# Mutating a helical minibinder against an Apea-like HEPN domain protein

The target, an Apea-like HEPN domain-containing protein from Gammaproteobacteria: MNIFEELEVIYSEIDNHYAQKELEARNNFDSNQERGFARKRELNDHAYYLFMFTRFEDHIREESSKLIKQCQDNITDWNQRRPWDILPNDKSSDKLFFLNRVALLVDKGSHHYQSIKGYYDLRNTIGHGGTFTTPIFIPTVVNDFNRYSIMLLA

The starting 90-residue minibinder: LTEAEIVKSLGNSDEDLEIKYEYRLEEMFELLEEKKEQLKLFKQLAKESGGDDKKKYKALAKLQKKTIKAFKKNIKKVEKKLEKVKKRLQ

Folding the sequences together gives this model.
């Protein structure tokens, strides 16, 4: 079981728990508790999306850094190597931004790049205190991040 | 070697571009069918749900419709690129 699937199991256990509590509050006509549990489910969506995105970002940092290092070490022609030589080859460097790392691994004109950019924009919206503008369906996120982790390799 | 690995190894000749675009289109059609199935799922979940869950699944369905529309436009762009390559190979 990969990390996205592990996180989904935990996410689902928590979501099912609060879904049951929300239903109980609704059946008891307790609208304050119902809204409270609905809010907890929403925050759980955001928290696990951020966990999953962080692990996806680590994959992208690792694979882009591998690619940069491979090109720096193995391209003998300086004219072909020089654009690689100016890039950082360590995954922890912030001198190469996330979307630029993605663009090294997949064609920037591709649907896959645009989908990953959408997930990045969503992460930024949540991280800046954005609320309720975009619903999140965690099973789709897991499926997409699994697919992209297989496709985007050095 | 898988098809993906073979396609990754291709260069930029018109013969290689034809193979690359055909493979990309095959992938895109499979993804389009997935997105359509997700739309059906969101519509069904909205029917089965009440309250805030119904609102969530309706919003997901609306977003998925926009995603499908944009994805179809991208398929058309790739189809046009493939057509141009095929004409150059004639």
């Amino acid at each position: 079981m990969n990390i996205f699937e592990e996180l989904e199991v935990i996410y689902s256990e928590i979501d099912n728990h609060y879904a049951q509590k929300e239903l109980e509050a609704r059946n008891n006509f307790d609208s304050n508790q119902e809204r409270g549990f609905a809010r907890k489910r929403e925050l759980n969506d955001h928290a696990y999306y951020l966990f999953m995105f962080t692990r996806f970002e680590d994959h992208i940092r690792e694979e882009s850094s591998k690619l940069i290092k491979q090109c720096q070490d193995n391209i003998t022609d300086w004219n072909q190597r020089r654009p690689w030589d100016i890039l950082p080859n360590d995954k922890s460097s912030d001198k190469l931004f996330f979307l630029n790392r993605v663009a090294l691994l997949v064609d920037k004109g591709s649907h896959h790049y645009q989908s990953i950019k959408g997930y990045y924009d969503l992460r930024n919206t949540i991280g800046h205190g954005g609320t309720f503008t975009t619903p999140i369906f965690i099973p789709t996120v897991v499926n997409d991040f699994n697919r992209y982790s297989i496709m985007l390799l050095a | 070697l898988t098809e993906a690995e073979i396609v990754k190894s291709l260069g930029n000749s018109d013969e290689d571009l034809e193979i690359k675009y055909e493979y990309r289109l095959e992938e895109m059609f499979e993804l389009l069918e997935e997105k359509k199935e997700q739309l059906k799922l969101f519509k069904q979940l909205a029917k089965e749900s009440g309250g805030d869950d119904k609102k969530k699944y309706k919003a997901l369905a609306k977003l998925q419709k926009k995603t499908i529309k944009a994805f179809k436009k991208n398929i058309k762009k790739v189809e046009k690129k493939l057509e141009k390559v095929k004409k150059r190979l004639q």

The binder's second and third helices faced a site spanning the target's Pro135–Phe137 loop, Asp107 and His111, and charged helical residues including Arg41, Asp45 and Arg147. All structures and binding outcomes were computed, and none came from experiment. Each variant was made from, and compared with, the best design so far, called the template. Mutations always refer to the binder.

## Methionine in place of Leu60

Leu60, on the third helix, packed against target Pro135 and Phe137. The variant was predicted to bind far worse, and had no reliable docking position. Compact, branched leucine may have fitted these rings better than flexible methionine.

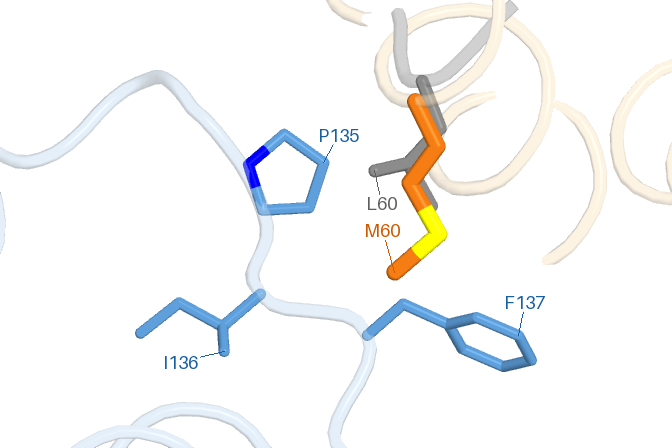
Methionine in place of Leu60 by target Pro135, Ile136 and Phe137, with the old side chain gray, the new one orange and target residues blue. Only one of the repeated predictions is pictured each time, with dashes for its possible hydrogen bonds; the discussion ignores those that don't recur across predictions.

## Aspartate in place of Glu34, methionine in place of Phe71

Glu34, on the second helix, formed a salt bridge with target Arg147, while Phe71, on the third, lay against target His111. Predicted affinity decreased sharply, and the binder's placement became uncertain. Shorter acidic reach or the missing aromatic ring could have been responsible.

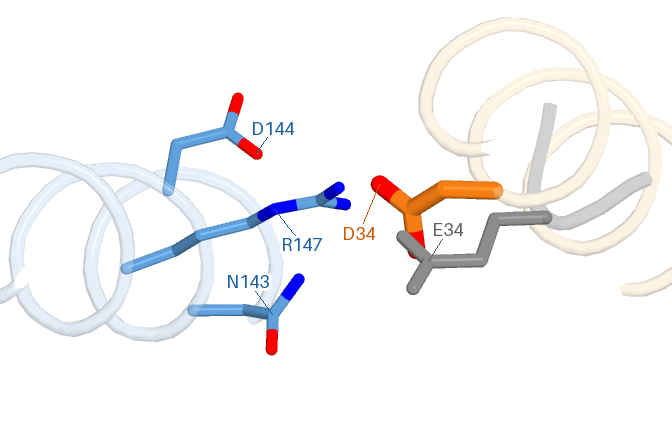
Aspartate in place of Glu34, with target Asn143, Asp144 and Arg147.

## Glutamate in place of Lys56

Lys56, on the third helix, paired with target Asp45 and hydrogen-bonded to the backbone of target Ile136. The mutation was predicted to be highly damaging, leaving no credible complex. Reversing the charge probably turned attraction to Asp45 into repulsion.

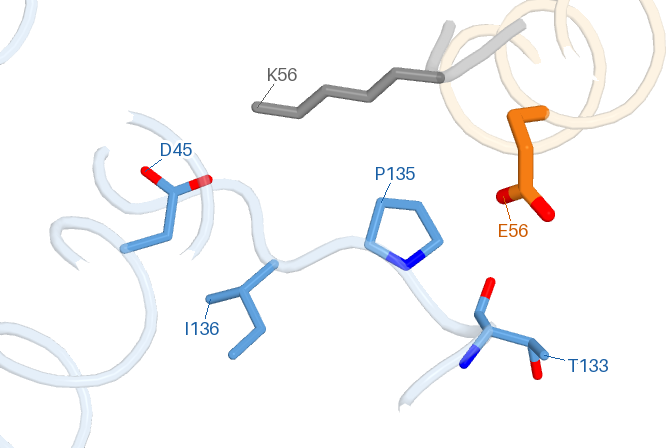
Glutamate in place of Lys56, with target Asp45, Thr133, Pro135 and Ile136.

## Methionine in place of Leu60, tryptophan in place of Phe71

Leu60 rested on target Pro135 and Phe137, and Phe71 on target His111. Predicted binding was much weaker, with no dependable pose. Methionine at position 60 had done this alone, so tryptophan's own effect stayed unknown.

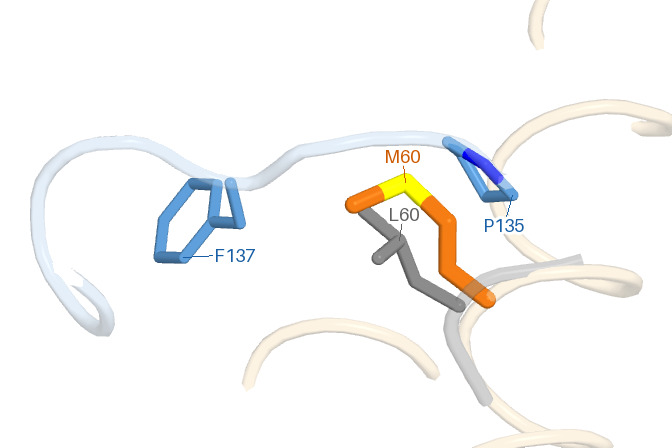
Methionine in place of Leu60, overlaid on the template's pose, with target Pro135 and Phe137.

## Phenylalanine in place of Tyr57

Tyr57, on the third helix, packed against target Phe137. Removing its hydroxyl caused a large decrease in predicted affinity, and the binder could not be placed with confidence. The contacts did not explain this, since the ring remained.

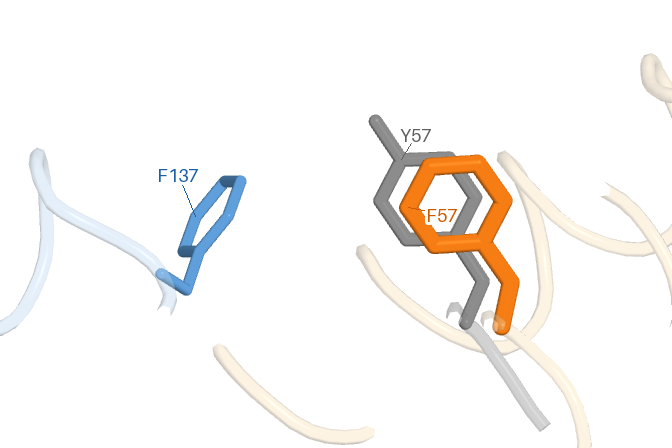
Phenylalanine in place of Tyr57, overlaid on the template's pose, with target Phe137.

## Glutamine in place of Lys8, methionine in place of Leu60

Lys8, on the first helix, grazed target Leu153 and Ala154, and Leu60 covered target Pro135 and Phe137. The pair was predicted to be very damaging, and docking was again unresolved. The methionine could account for that without any contribution from glutamine.

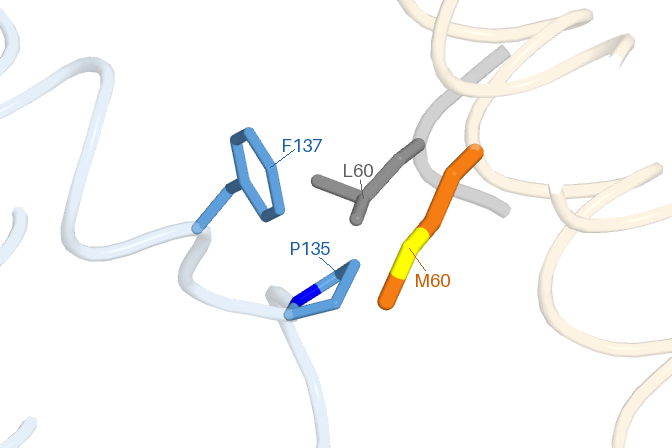
Methionine in place of Leu60, superposed on the template's pose beside target Pro135 and Phe137.

## Lysine in place of Ala59, alanine in place of Leu60

Both original residues touched target Pro135, and Leu60 also reached target Phe137. This variant was predicted to bind much worse and lacked a convincing pose. Lysine may have crowded the proline, or alanine may have left a hydrophobic gap.

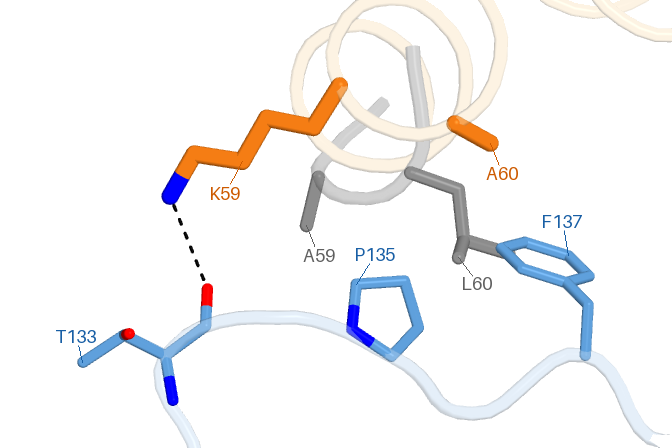
Lysine in place of Ala59 and alanine in place of Leu60, with target Thr133, Pro135 and Phe137.

## Valine in place of Lys8, tryptophan in place of Tyr57

Lys8 brushed target Leu153 and Ala154, while Tyr57 met target Phe137. Predicted affinity fell steeply, and no trustworthy arrangement emerged. Position 57 may have needed tyrosine's particular shape and polarity, though valine, which favors helices less than lysine, could also have contributed.

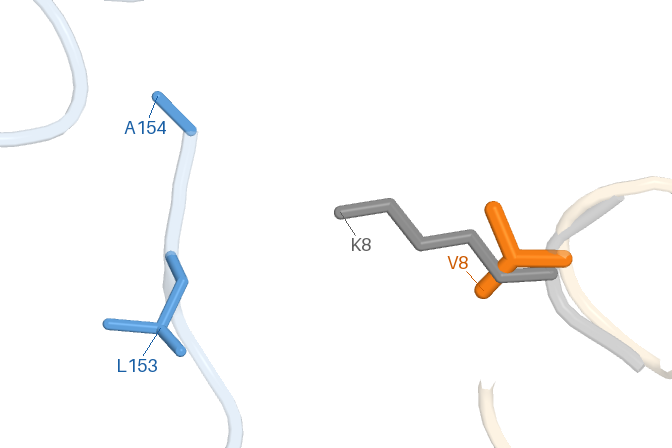
Valine in place of Lys8, overlaid on the template's pose, with target Leu153 and Ala154.

## Tyrosine in place of both Phe42 and Phe71

Phe42, on the second helix, packed against target Phe137, and Phe71 against target His111. Together the mutations were predicted to be severely damaging, with the binding geometry left undetermined. Either added hydroxyl might have been costly to bury.

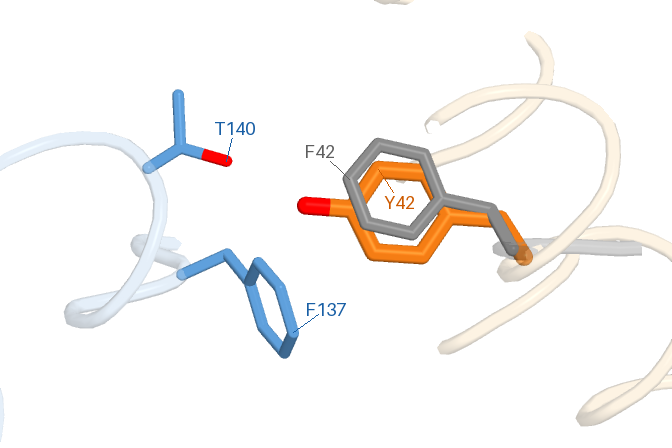
Tyrosine in place of Phe42, overlaid on the template's pose, with target Phe137 and Thr140.

## Tryptophan in place of Arg24

Arg24, on the second helix, formed a salt bridge with target Asp107. The variant was predicted to bind far better and became the template.

Trp24 packed against target Asp107, Gly109 and Ser110, and binder Lys20 took over the salt bridge. Binder Glu27 gained a hydrogen bond to target His111, and binder Asp52 settled against target Ala38. Meanwhile, binder Lys56 lost its backbone hydrogen bond and binder Tyr57 its packing on target Phe137. The small glycine and serine probably left an exposed surface that a broad, rigid indole could cover, while the neighboring lysine preserved the charge pairing.

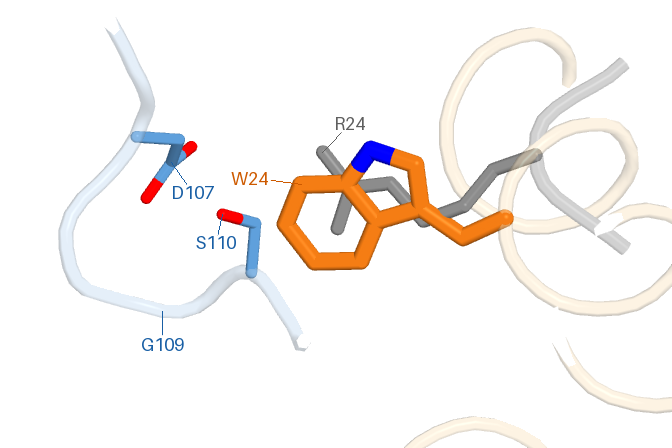
Tryptophan in place of Arg24, with target Asp107, Gly109 and Ser110.

## Glutamine in place of Glu34

In the Trp24 template, Glu34 paired with target Arg147 but also sat near the like-charged target Asp144. Neutralizing it decreased predicted affinity greatly, and no reliable pose remained. Since glutamine is similar in size, the salt bridge apparently mattered more than relief from the nearby acid.

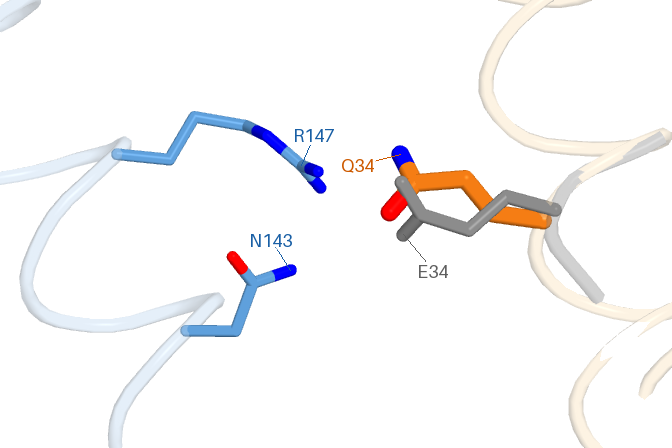
Glutamine in place of Glu34, overlaid on the template's pose, with target Asn143 and Arg147.

## Arginine in place of Lys8, leucine in place of Phe42

Lys8 now hydrogen-bonded to the backbone of target Leu153, and Phe42 lay on target Phe137. The combination was predicted to bind far worse. The binder docked differently, with Arg8 against target Asn124 and Leu42 just reaching target Ile10. Losing either original contact might have destabilized the earlier arrangement.

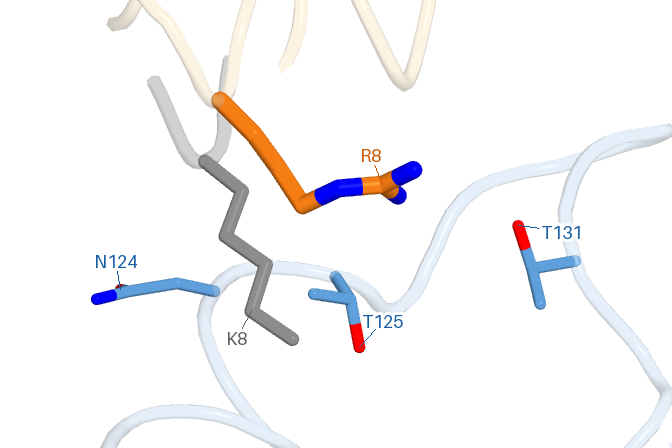
Arginine in place of Lys8, with the template overlaid on the new pose, near target Asn124, Thr125 and Thr131.

## Arginine in place of Lys8, lysine in place of Gln64

Lys8 bonded to the target's Leu153 backbone, whereas Gln64, on the third helix, had no consistent target partner. A large loss of affinity was predicted. In another altered pose, Arg8 hydrogen-bonded to target Tyr119 and paired with target Asp144, while Lys64 skimmed target Ala154. Both Arg8 variants had relocated, which cast suspicion on arginine, although it was never tested alone.

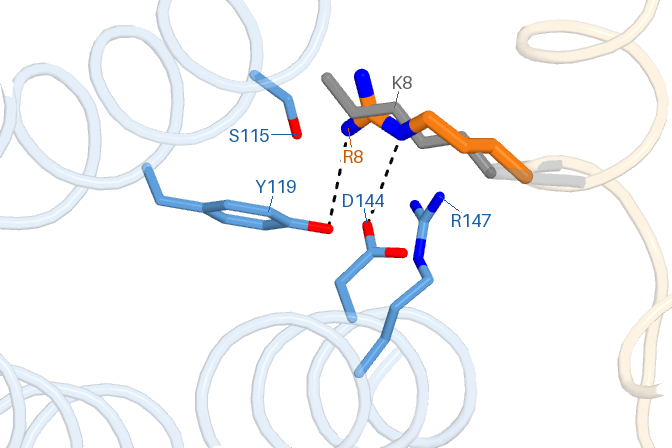
Arginine in place of Lys8, with the template overlaid on the new pose, near target Ser115, Tyr119, Asp144 and Arg147.

## Phenylalanine in place of Leu31, glutamine in place of Leu63

Leu31, on the second helix, made only glancing contact with target His111 and Arg147, as did Leu63, on the third, with target Pro135. The pair was predicted to be advantageous, and both mutations joined Trp24 in the template.

Phe31 packed against target His111, His112 and Arg147, while Gln63 still only grazed the proline. Binder Glu27 gained packing on target His112, binder Leu45 reached target Phe137, and binder Tyr57 returned to that ring. An aromatic side chain plausibly filled the space among the histidines and arginine better than leucine, but the two mutations' contributions were not separated.

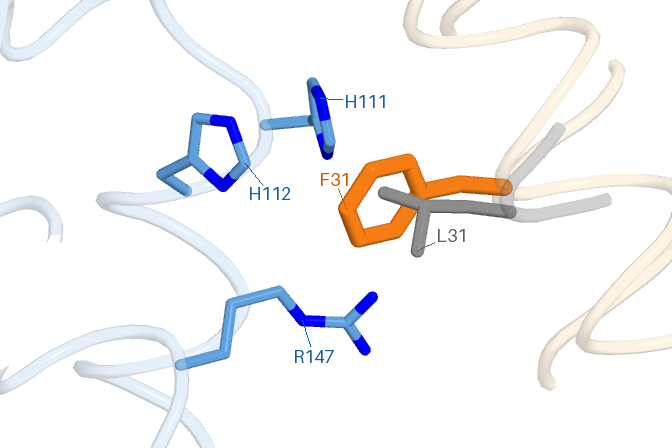
Phenylalanine in place of Leu31, with target His111, His112 and Arg147.

## Methionine in place of Asn74

Asn74, on the third helix, lightly touched target His111. Predicted affinity decreased markedly. The binder adopted a different pose, with Met74 against target Phe51 and Thr54. The hydrophobic side chain may have favored a competing patch over the original site.

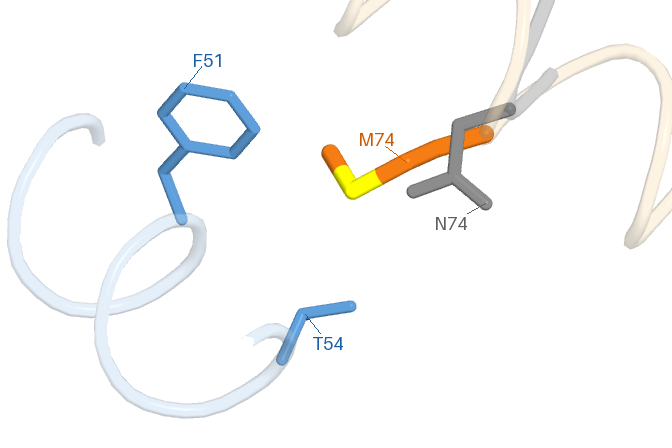
Methionine in place of Asn74, with the template overlaid on the new pose, near target Phe51 and Thr54.

## Isoleucine in place of Phe71, arginine in place of Lys86

Phe71 packed against target His111, and Lys86, late in the third helix, had no stable target contact. This variant was predicted to bind much worse.

Ile71 still met the histidine and Arg86 remained free, but the pose shifted. Binder Lys8 gained packing on target Leu153, Glu27 a salt bridge to target Arg147, and Glu34 a hydrogen bond to target Asn143. However, binder Lys20 lost target Asp107, and Trp24 left target Gly109 and Ser110. Isoleucine, being at the interface, was the likelier cause, though this was not isolated.

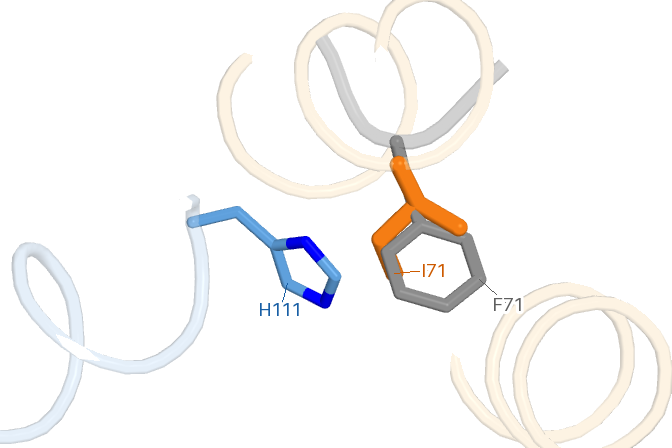
Isoleucine in place of Phe71, with target His111.

## The best design and what the target wants

The best design carried Trp24, Phe31 and Gln63: LTEAEIVKSLGNSDEDLEIKYEYWLEEMFEFLEEKKEQLKLFKQLAKESGGDDKKKYKALAKQQKKTIKAFKKNIKKVEKKLEKVKKRLQ

It had a confidently modelled interface and was predicted to bind far better than the starting design.

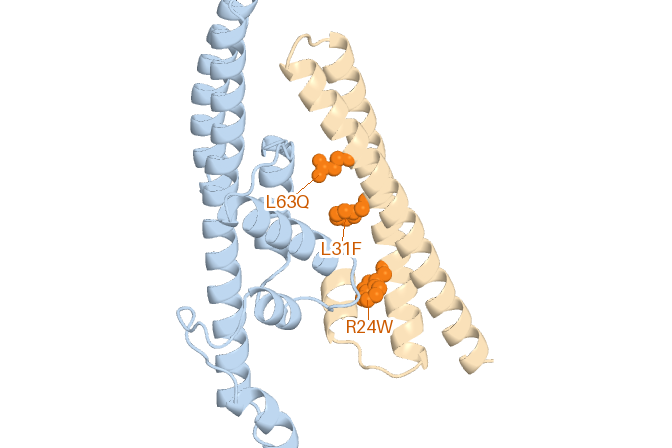
The whole final complex, with the target pale blue, the binder pale orange and side chains that differ from the start as orange spheres.

The predictions favored aromatic coverage of the target's Asp107–His112 stretch: tryptophan at binder position 24 and phenylalanine at 31 and 71, supported by binder Met28 and hydrogen bonds from Glu27. Evidence was strongest for Trp24, which was tested alone. At target Pro135 and Phe137, they favored keeping the binder's largely hydrophobic cluster of Leu41, Phe42, Leu45, Tyr57, Ala59 and Leu60.

Around these patches, the favored design matched charges: binder Lys20 with target Asp107, Glu34 with target Arg147, Asp53 with target Arg41, and Lys56 with target Asp45. Binder Lys8 added a bond to the target's Leu153 backbone.

The predictions argued against neutralizing binder Glu34, reversing the charge of Lys56, or putting methionine at 74. In the starting design, even methionine at 60 or phenylalanine at 57 was predicted to be highly damaging. Replacements at 8, 42 and 71 also fared poorly, though only in combinations. New contacts brought no predicted benefit in variants that shifted or abandoned the established pose.